# Reviewing a minibinder against a winged helix-turn-helix protein

A lone histidine stands among the leucines, isoleucines and alanines of a target helix, next to an exposed strand edge. This site belongs to a winged helix-turn-helix domain-containing protein from Alphaproteobacteria.

Target sequence: MPVLSLRIDFEDGGRLGPGKVRLLECIAEAGSISAGARAMGMSYKRAWDLVEETAKLAGAPVVETRSGGAHGGGAKLTEAGQHLLSTFRTIEKLAAEIAAPHIAKLATPSS

Starting binder, 66 residues: RKIYIEIKIKFPKNNMYIVIRIFFGDGATISFKIKIPPDGKYFEKFEEVLYEMAEEIAEAIKKYLQ

Co-folded model of the target and the binder:
């Protein structure tokens, strides 16, 4: 079965791929950067580095933290972060849906 | 409006990767990498199918981004 992997390259050399997008999803689902990092199996520092890189691609913060971090701090996606994530996933879905019937034309015979 | 498409096929070990790059002319480049296990039977028509696929994907992305 074909596996599609999307990457968007920007003029300034920045790259947006599945890893950065997945991290944003994990942060949004888990409600904190530390929990999102754990879901991805990466260090908290690495997760913050990726969030910062992603913000540079978006031209705006992509994650906002909530005050009162007595419980390890809360986080959610900004409007820019949500837009970036939804745009990436929509393009990925469009490409996958269009690719499937074309790839089927290249399919091997059964057996 | 002009969209430029570049397709590369790579065979690292027992895998075939189709890399499609779409240039939208205003500086954004979108790349897809599709992993397909090769069986060797369909190479003769491979390029035609791939270009049709890439054009359809590029047009869909263009419409979405309008």
């Amino acid at each position: 079965m074909p596996v599609l992997s999307l990457r968007i390259d920007f003029e300034d050399g920045g790259r947006l791929g599945p890893g950065k997008v997945r991290l944003l999803e994990c942060i949004a689902e888990a409600g904190s950067i530390s929990a999102g990092a754990r879901a991805m199996g990466m260090s908290y520092k690495r997760a913050w580095d990726l969030v910062e890189e992603t913000a540079k691609l978006a031209g705006a913060p992509v994650v906002e933290t909530r005050s009162g971090g007595a419980h390890g701090g809360g986080a959610k996606l900004t409007e820019a972060g949500q837009h970036l994530l939804s745009t990436f996933r929509t393009i990925e879905k469009l490409a996958a849906e269009i690719a499937a019937p074309h790839i089927a034309k290249l399919a091997t015979p059964s057996s | 409006r002009k969209i430029y498409i570049e397709i590369k096929i790579k065979f690292p070990k027992n895998n075939m990767y189709i890399v499609i790059r779409i240039f939208f002319g205003d500086g954004a480049t979108i790349s897809f990498k599709i992993k397909i296990p090769p069986d060797g039977k369909y190479f003769e028509k491979f390029e035609e199918v791939l270009y049709e696929m890439a054009e359809e994907i590029a047009e869909a992305i263009k419409k979405y981004l309008q």

All structures and binding effects here are computed, with none measured. Initially, the binder's third strand pairs with the target strand from Val3 to Asp9, while its helix lies along the target helix bearing that histidine, His102. Each mutant is made from the running best and compared with it.

## T29I

Binder Thr29, on the third strand, shares a backbone hydrogen bond with target Asp9. Introducing T29I leaves predicted affinity essentially unchanged. Isoleucine keeps the bond and leans against Asp9, but an acidic residue probably offers little to a hydrophobic partner. The swap is dropped.

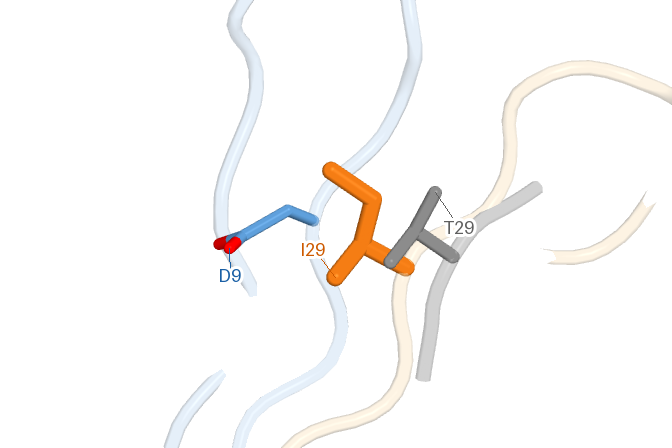
T29I beside target Asp9, with the old side chain gray, the new one orange and the target blue. In every panel, a dashed line is a polar contact in that particular model; only those that persist from model to model count as bonds in the text.

## I34V + K41Y

Binder Ile34, on the third strand, grazes target Pro2 and Val3, while loop residue Lys41 has no stable contact. Adding I34V + K41Y is expected to weaken binding. The mutant cannot be placed reliably on the target, so contacts cannot show which swap is responsible. Neither is kept.

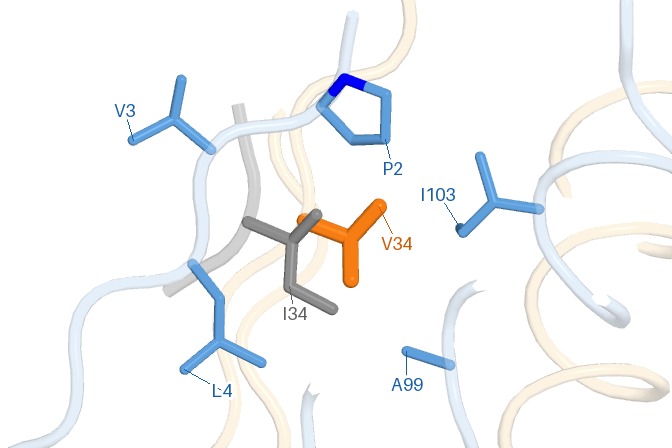
I34V overlaid on the earlier pose, near target Pro2, Val3, Leu4 and Ile103.

## K33R + I34M

Binder Lys33 pairs its backbone with target Ser5, next to the lightly engaged Ile34. The predicted binding outlook for K33R + I34M is positive, and both enter the running best.

Met34 nestles against target Pro2, Leu4 and Ile103. Arg33 keeps the backbone bond but brings its positive charge near target Arg7. Binder Lys35 and Met53 lose contact with target Val3 and Ile103, respectively. The flexible methionine plausibly outweighs these costs by reaching further into the hydrophobic patch, although its effect is not isolated.

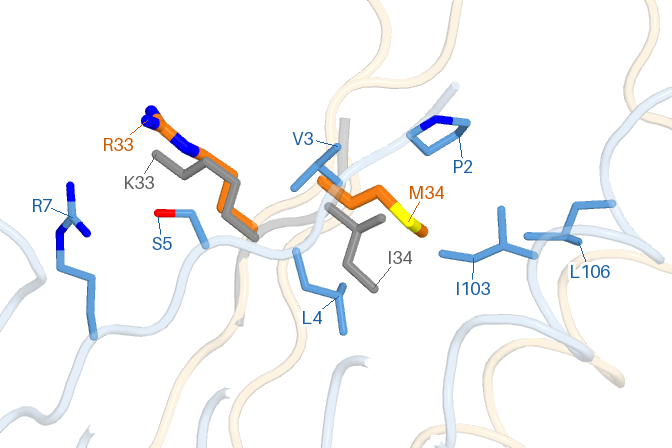
K33R + I34M with target Pro2, Leu4, Ser5, Arg7 and Ile103.

## I30K + F46L

Binder Ile30, on the third strand, rests on target Ile8, and binder Phe46, on the helix, covers target Leu106. In the presence of I30K + F46L, modelled binding appears greatly diminished, and both are discarded. No dependable pose emerges. Burying a lysine charge beside Ile8 is a plausible cause, though the smaller leucine may contribute.

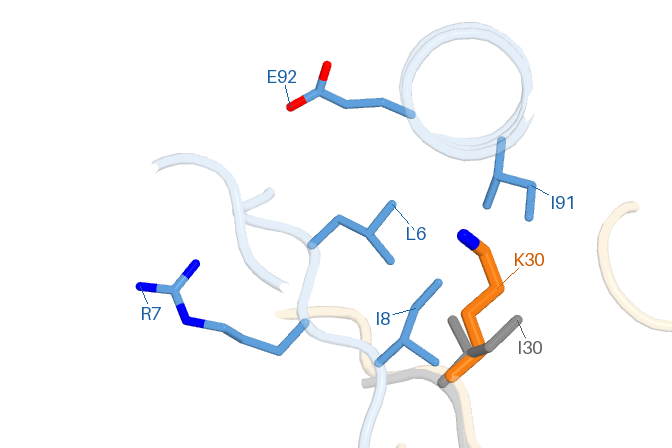
I30K overlaid on the earlier pose, near target Leu6, Ile8 and Ile91.

## F46K

Binder Phe46, the partner of target Leu106, now changes alone. Introducing F46K increases predicted affinity, and the swap is kept. Lys46 still touches Leu106 and adds hydrogen bonds to the backbone of target Lys105 and Thr108. Its hydrocarbon stem seems to preserve packing while its amine satisfies carbonyls exposed at the end of the target helix.

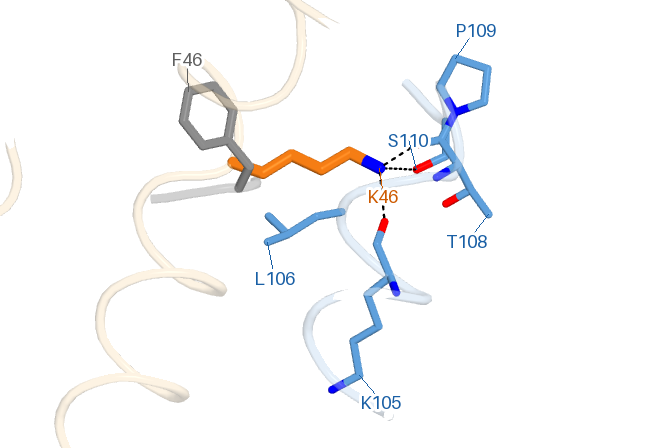
F46K with target Lys105, Leu106 and Thr108.

## E52S + Y64F

On the binder helix, Glu52 brushes target His102, and Tyr64 lies across target Thr90, Ile91 and Leu94. Adding E52S + Y64F should make predicted binding no different, and neither is carried forward. Ser52 remains peripheral, while Phe64 holds the same patch and adds target Thr87. This suggests that the tyrosine hydroxyl is dispensable.

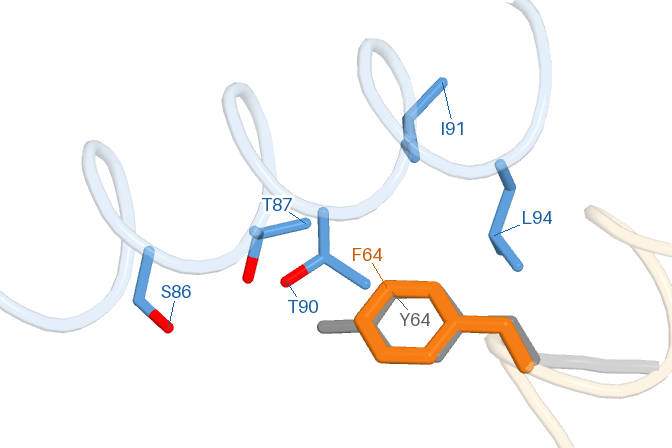
Y64F against target Thr87, Thr90, Ile91 and Leu94.

## K46A + Y64T

Binder Lys46 and Tyr64 grip opposite ends of the target's helical face, around Leu106 and Ile91. The computed binding outlook for K46A + Y64T is negative, so the running best stands. Ala46 loses the hydrogen bonds and scarcely reaches Leu106, while Thr64 retains only target Leu94. Both side chains are probably too short, but their separate costs are unknown.

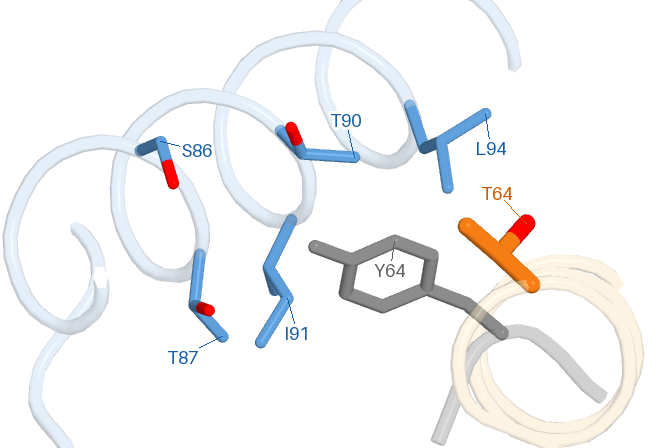
Y64T facing target Thr90, Ile91 and Leu94.

## Y42I + L50P

Binder loop residue Tyr42 contacts target Leu106 and Ala107, hydrogen bonding to the latter's backbone. Leu50, in the binder helix, also meets Leu106. With Y42I + L50P present, predicted binding appears sharply diminished, and the pair is rejected.

Ile42 keeps only Leu106, Pro50 disengages, and binder Lys46 loses its bond to target Lys105. Proline lacks the backbone hydrogen that a helix needs, so distortion may compound the lost packing.

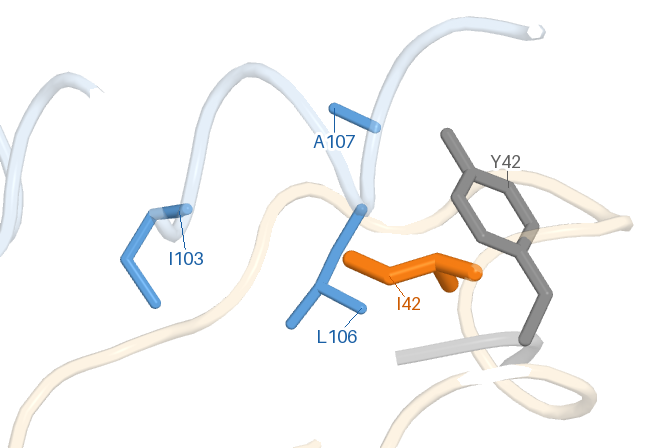
Y42I near target Ile103, Leu106 and Ala107, with the old binder overlaid on the new pose.

## E56K + L65S

On the binder helix, Glu56 lies against target Ile98 and hydrogen bonds to His102, while Leu65 skims target Thr87 and Ile91. Introducing E56K + L65S decreases predicted affinity, and neither stays. Lys56 touches the histidine without bonding and leaves Ile98, and Ser65 makes no lasting contact. A carboxylate likely suits His102 better, though losing the leucine may also matter.

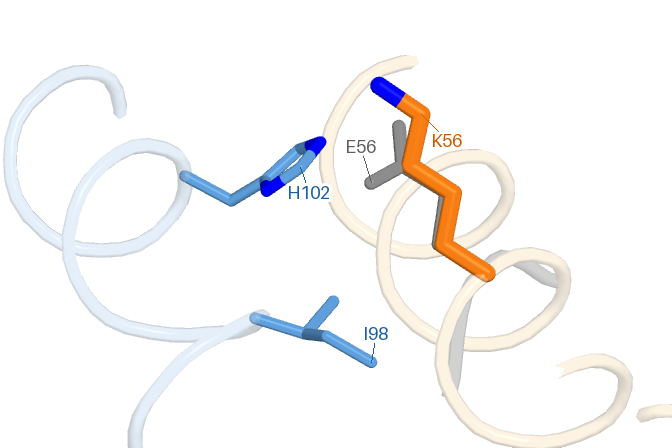
E56K beside target Ile98 and His102.

## V49I + Y64F

Binder Val49, on the helix, sits among target His102, Lys105 and Leu106, while Tyr64 covers target Thr90, Ile91 and Leu94. Adding V49I + Y64F is expected to tighten binding, and this becomes the running best.

Ile49 keeps the same partners, Phe64 adds target Thr87, and the pose shifts. Binder Thr29 and Ser31 release the target strand, while binder Arg1 gains packing with target Phe10, a salt bridge to Asp12 and a hydrogen bond to the Leu57 backbone. The benefit may come from this rearrangement, which cannot be assigned to either swap alone.

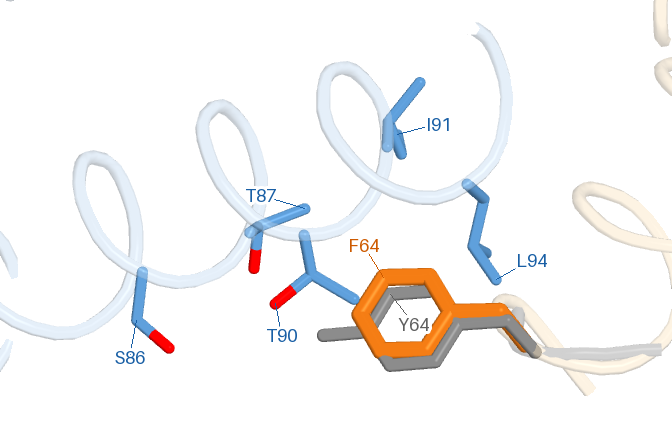
Y64F with target Thr87, Thr90, Ile91 and Leu94.

## A28I + F64Y

Binder Ala28, on the third strand, has no regular partner, and Phe64 covers the patch around target Ile91. The predicted binding outlook for A28I + F64Y is negative, and the pair is set aside.

Tyr64 holds the same patch and Ile28 just reaches target Ile8 and Asp9. The binder moves, however, restoring Thr29's backbone pairing and giving up the Arg1 contacts. That exchange may explain the decline better than either local change.

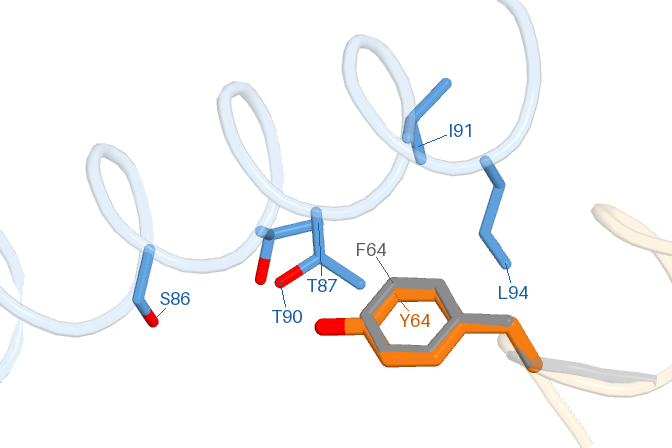
F64Y against target Thr87, Thr90, Ile91 and Leu94.

## N14D + F43D

In the binder's loops, Asn14 has no settled contact and Phe43 touches target Leu106. In the presence of N14D + F43D, modelled binding appears enhanced, and both are kept. Neither aspartate engages the target, although binder Leu65 now settles on target Ile91. The local contacts do not explain the gain.

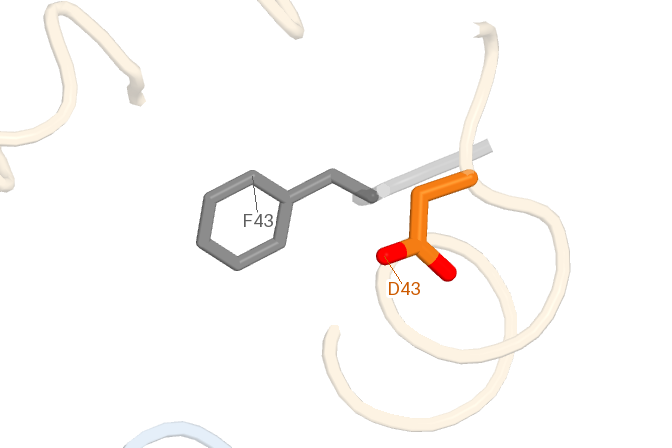
F43D with the old binder overlaid on the new pose and no target residue close enough to draw.

## A28I + E47M

Neither binder Ala28 on the third strand nor Glu47 on the helix consistently touches the target. Introducing A28I + E47M increases predicted affinity, and both join the running best. The new side chains also stay off the interface, but Ile5 on the binder's first strand gains contact with target Ile8 and Ile91. The effect is presumably indirect, perhaps through how the binder's sheet sits.

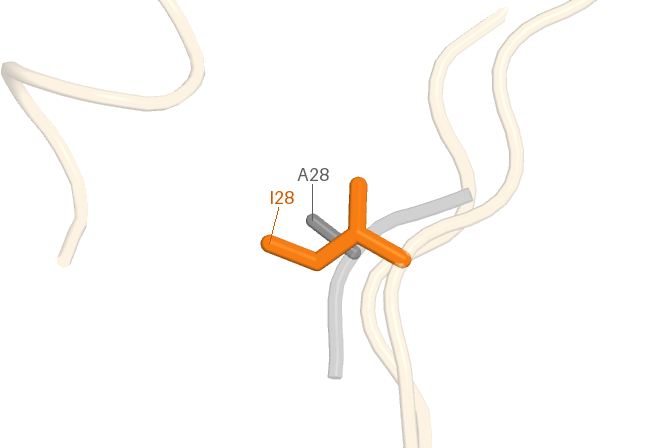
A28I, with no target residue near enough to show.

## N15K + S31T

Binder Asn15 and Ser31, on the second and third strands, have no persistent target contacts in this pose. Adding N15K + S31T should make predicted binding weaker, and both are dropped.

Lys15 stays unengaged, while Thr31 pairs with the backbone of target Arg7 and hydrogen bonds to Asp9. The binder shifts to engage its third strand and loses the Arg1 contacts. New hydrogen bonds apparently do not repay the arrangement they displace.

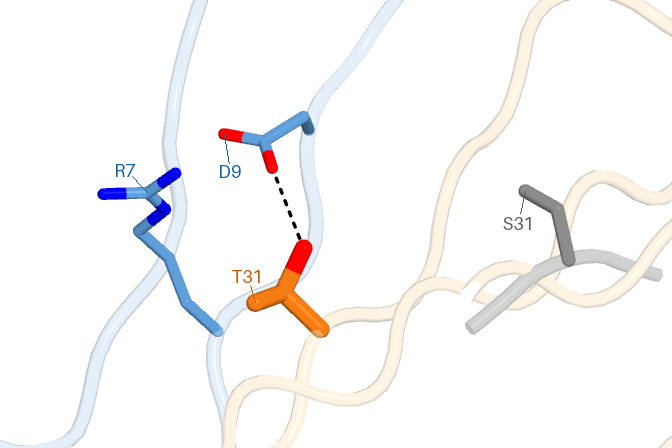
S31T near target Arg7 and Asp9, with the old binder overlaid on the new pose.

## I7R

Binder Ile7, on the first strand, fits against target Leu4 and Ala95. With I7R present, computed binding appears greatly diminished, so isoleucine stays. The arginine finds no stable partner, the third strand re-engages, and binder Arg1 lets go. This nonpolar seam between the target's strand and helix probably cannot accommodate a long, charged side chain.

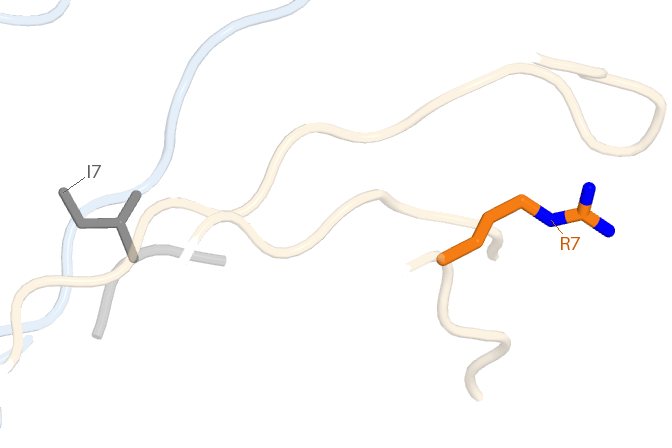
I7R with the old binder overlaid on the new pose and no target residue within drawing range.

## K2H + I3M

Near the binder's N-terminus, Lys2 holds target Glu11 through a backbone hydrogen bond, packing and a salt bridge, while Ile3 contacts target Ile8 and Phe10. The predicted binding outlook for K2H + I3M is strongly negative, and neither is retained.

Both positions disengage, as does binder Arg1, and third-strand pairing returns. A mostly neutral histidine would weaken the salt bridge, and methionine favors strands less than isoleucine does, so either could contribute.

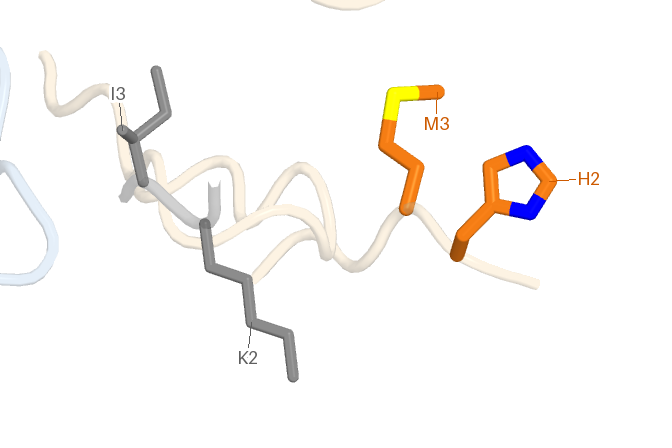
K2H + I3M with the old binder overlaid on the new pose and no target residue close enough to show.

## T29I + F64Y

Binder Thr29 now lacks a steady partner, while Phe64 rests on target Thr90, Ile91 and Leu94. Introducing T29I + F64Y leaves predicted affinity about the same, and the running best is unchanged. Ile29 stays off the target, and Tyr64 keeps Thr90 and Ile91 but loses Leu94. Either aromatic ring seems acceptable in this setting.

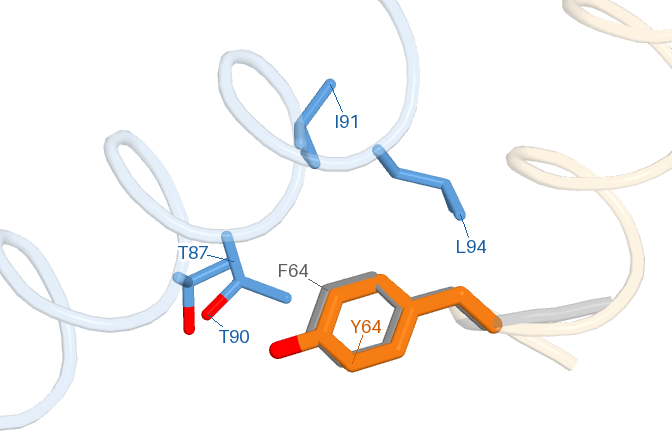
F64Y beside target Thr87, Thr90, Ile91 and Leu94.

## What the target wants

The overall best design carries N14D + A28I + K33R + I34M + F43D + F46K + E47M + V49I + Y64F. It is predicted to bind far better than the start, with a confidently modelled interface.

Final binder: RKIYIEIKIKFPKDNMYIVIRIFFGDGITISFRMKIPPDGKYDEKKMEILYEMAEEIAEAIKKFLQ

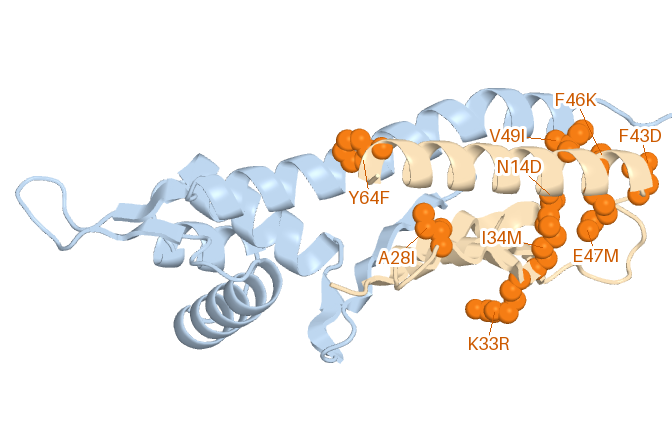
The final complex, with the target pale blue, the binder pale orange and side chains that differ from the start as orange spheres.

The predictions favor pairing the target's strand edge with the binder's first strand. Binder Lys2, Tyr4, Glu6, Lys8 and Lys10 make backbone bonds to target Glu11, Asp9, Arg7, Ser5 and Val3, respectively. Alternating with them, hydrophobic binder Ile3, Ile5, Ile7, Ile9 and Phe11 fill the nonpolar seam. Complementary charges complete the fit, with binder Arg1, Lys2 and Glu6 meeting target Asp12, Glu11 and Arg7.

Along the binder helix, the models favor aliphatic side chains at 49, 50, 53, 57, 61 and 65, an aromatic ring at 64, and a hydrogen bond acceptor at 56 for target His102. Binder Tyr42 and the long Lys46 help cover target Leu106.

The predictions argue against charge at binder position 7 and, less certainly because those swaps come in pairs, against altering Lys2 and Ile3, placing proline in the helix or shortening residues 46 and 64. Once the binder's N-terminal end is engaged, every mutant that restores third-strand pairing is predicted to bind more weakly, so a new contact is best judged together with the pose that comes with it.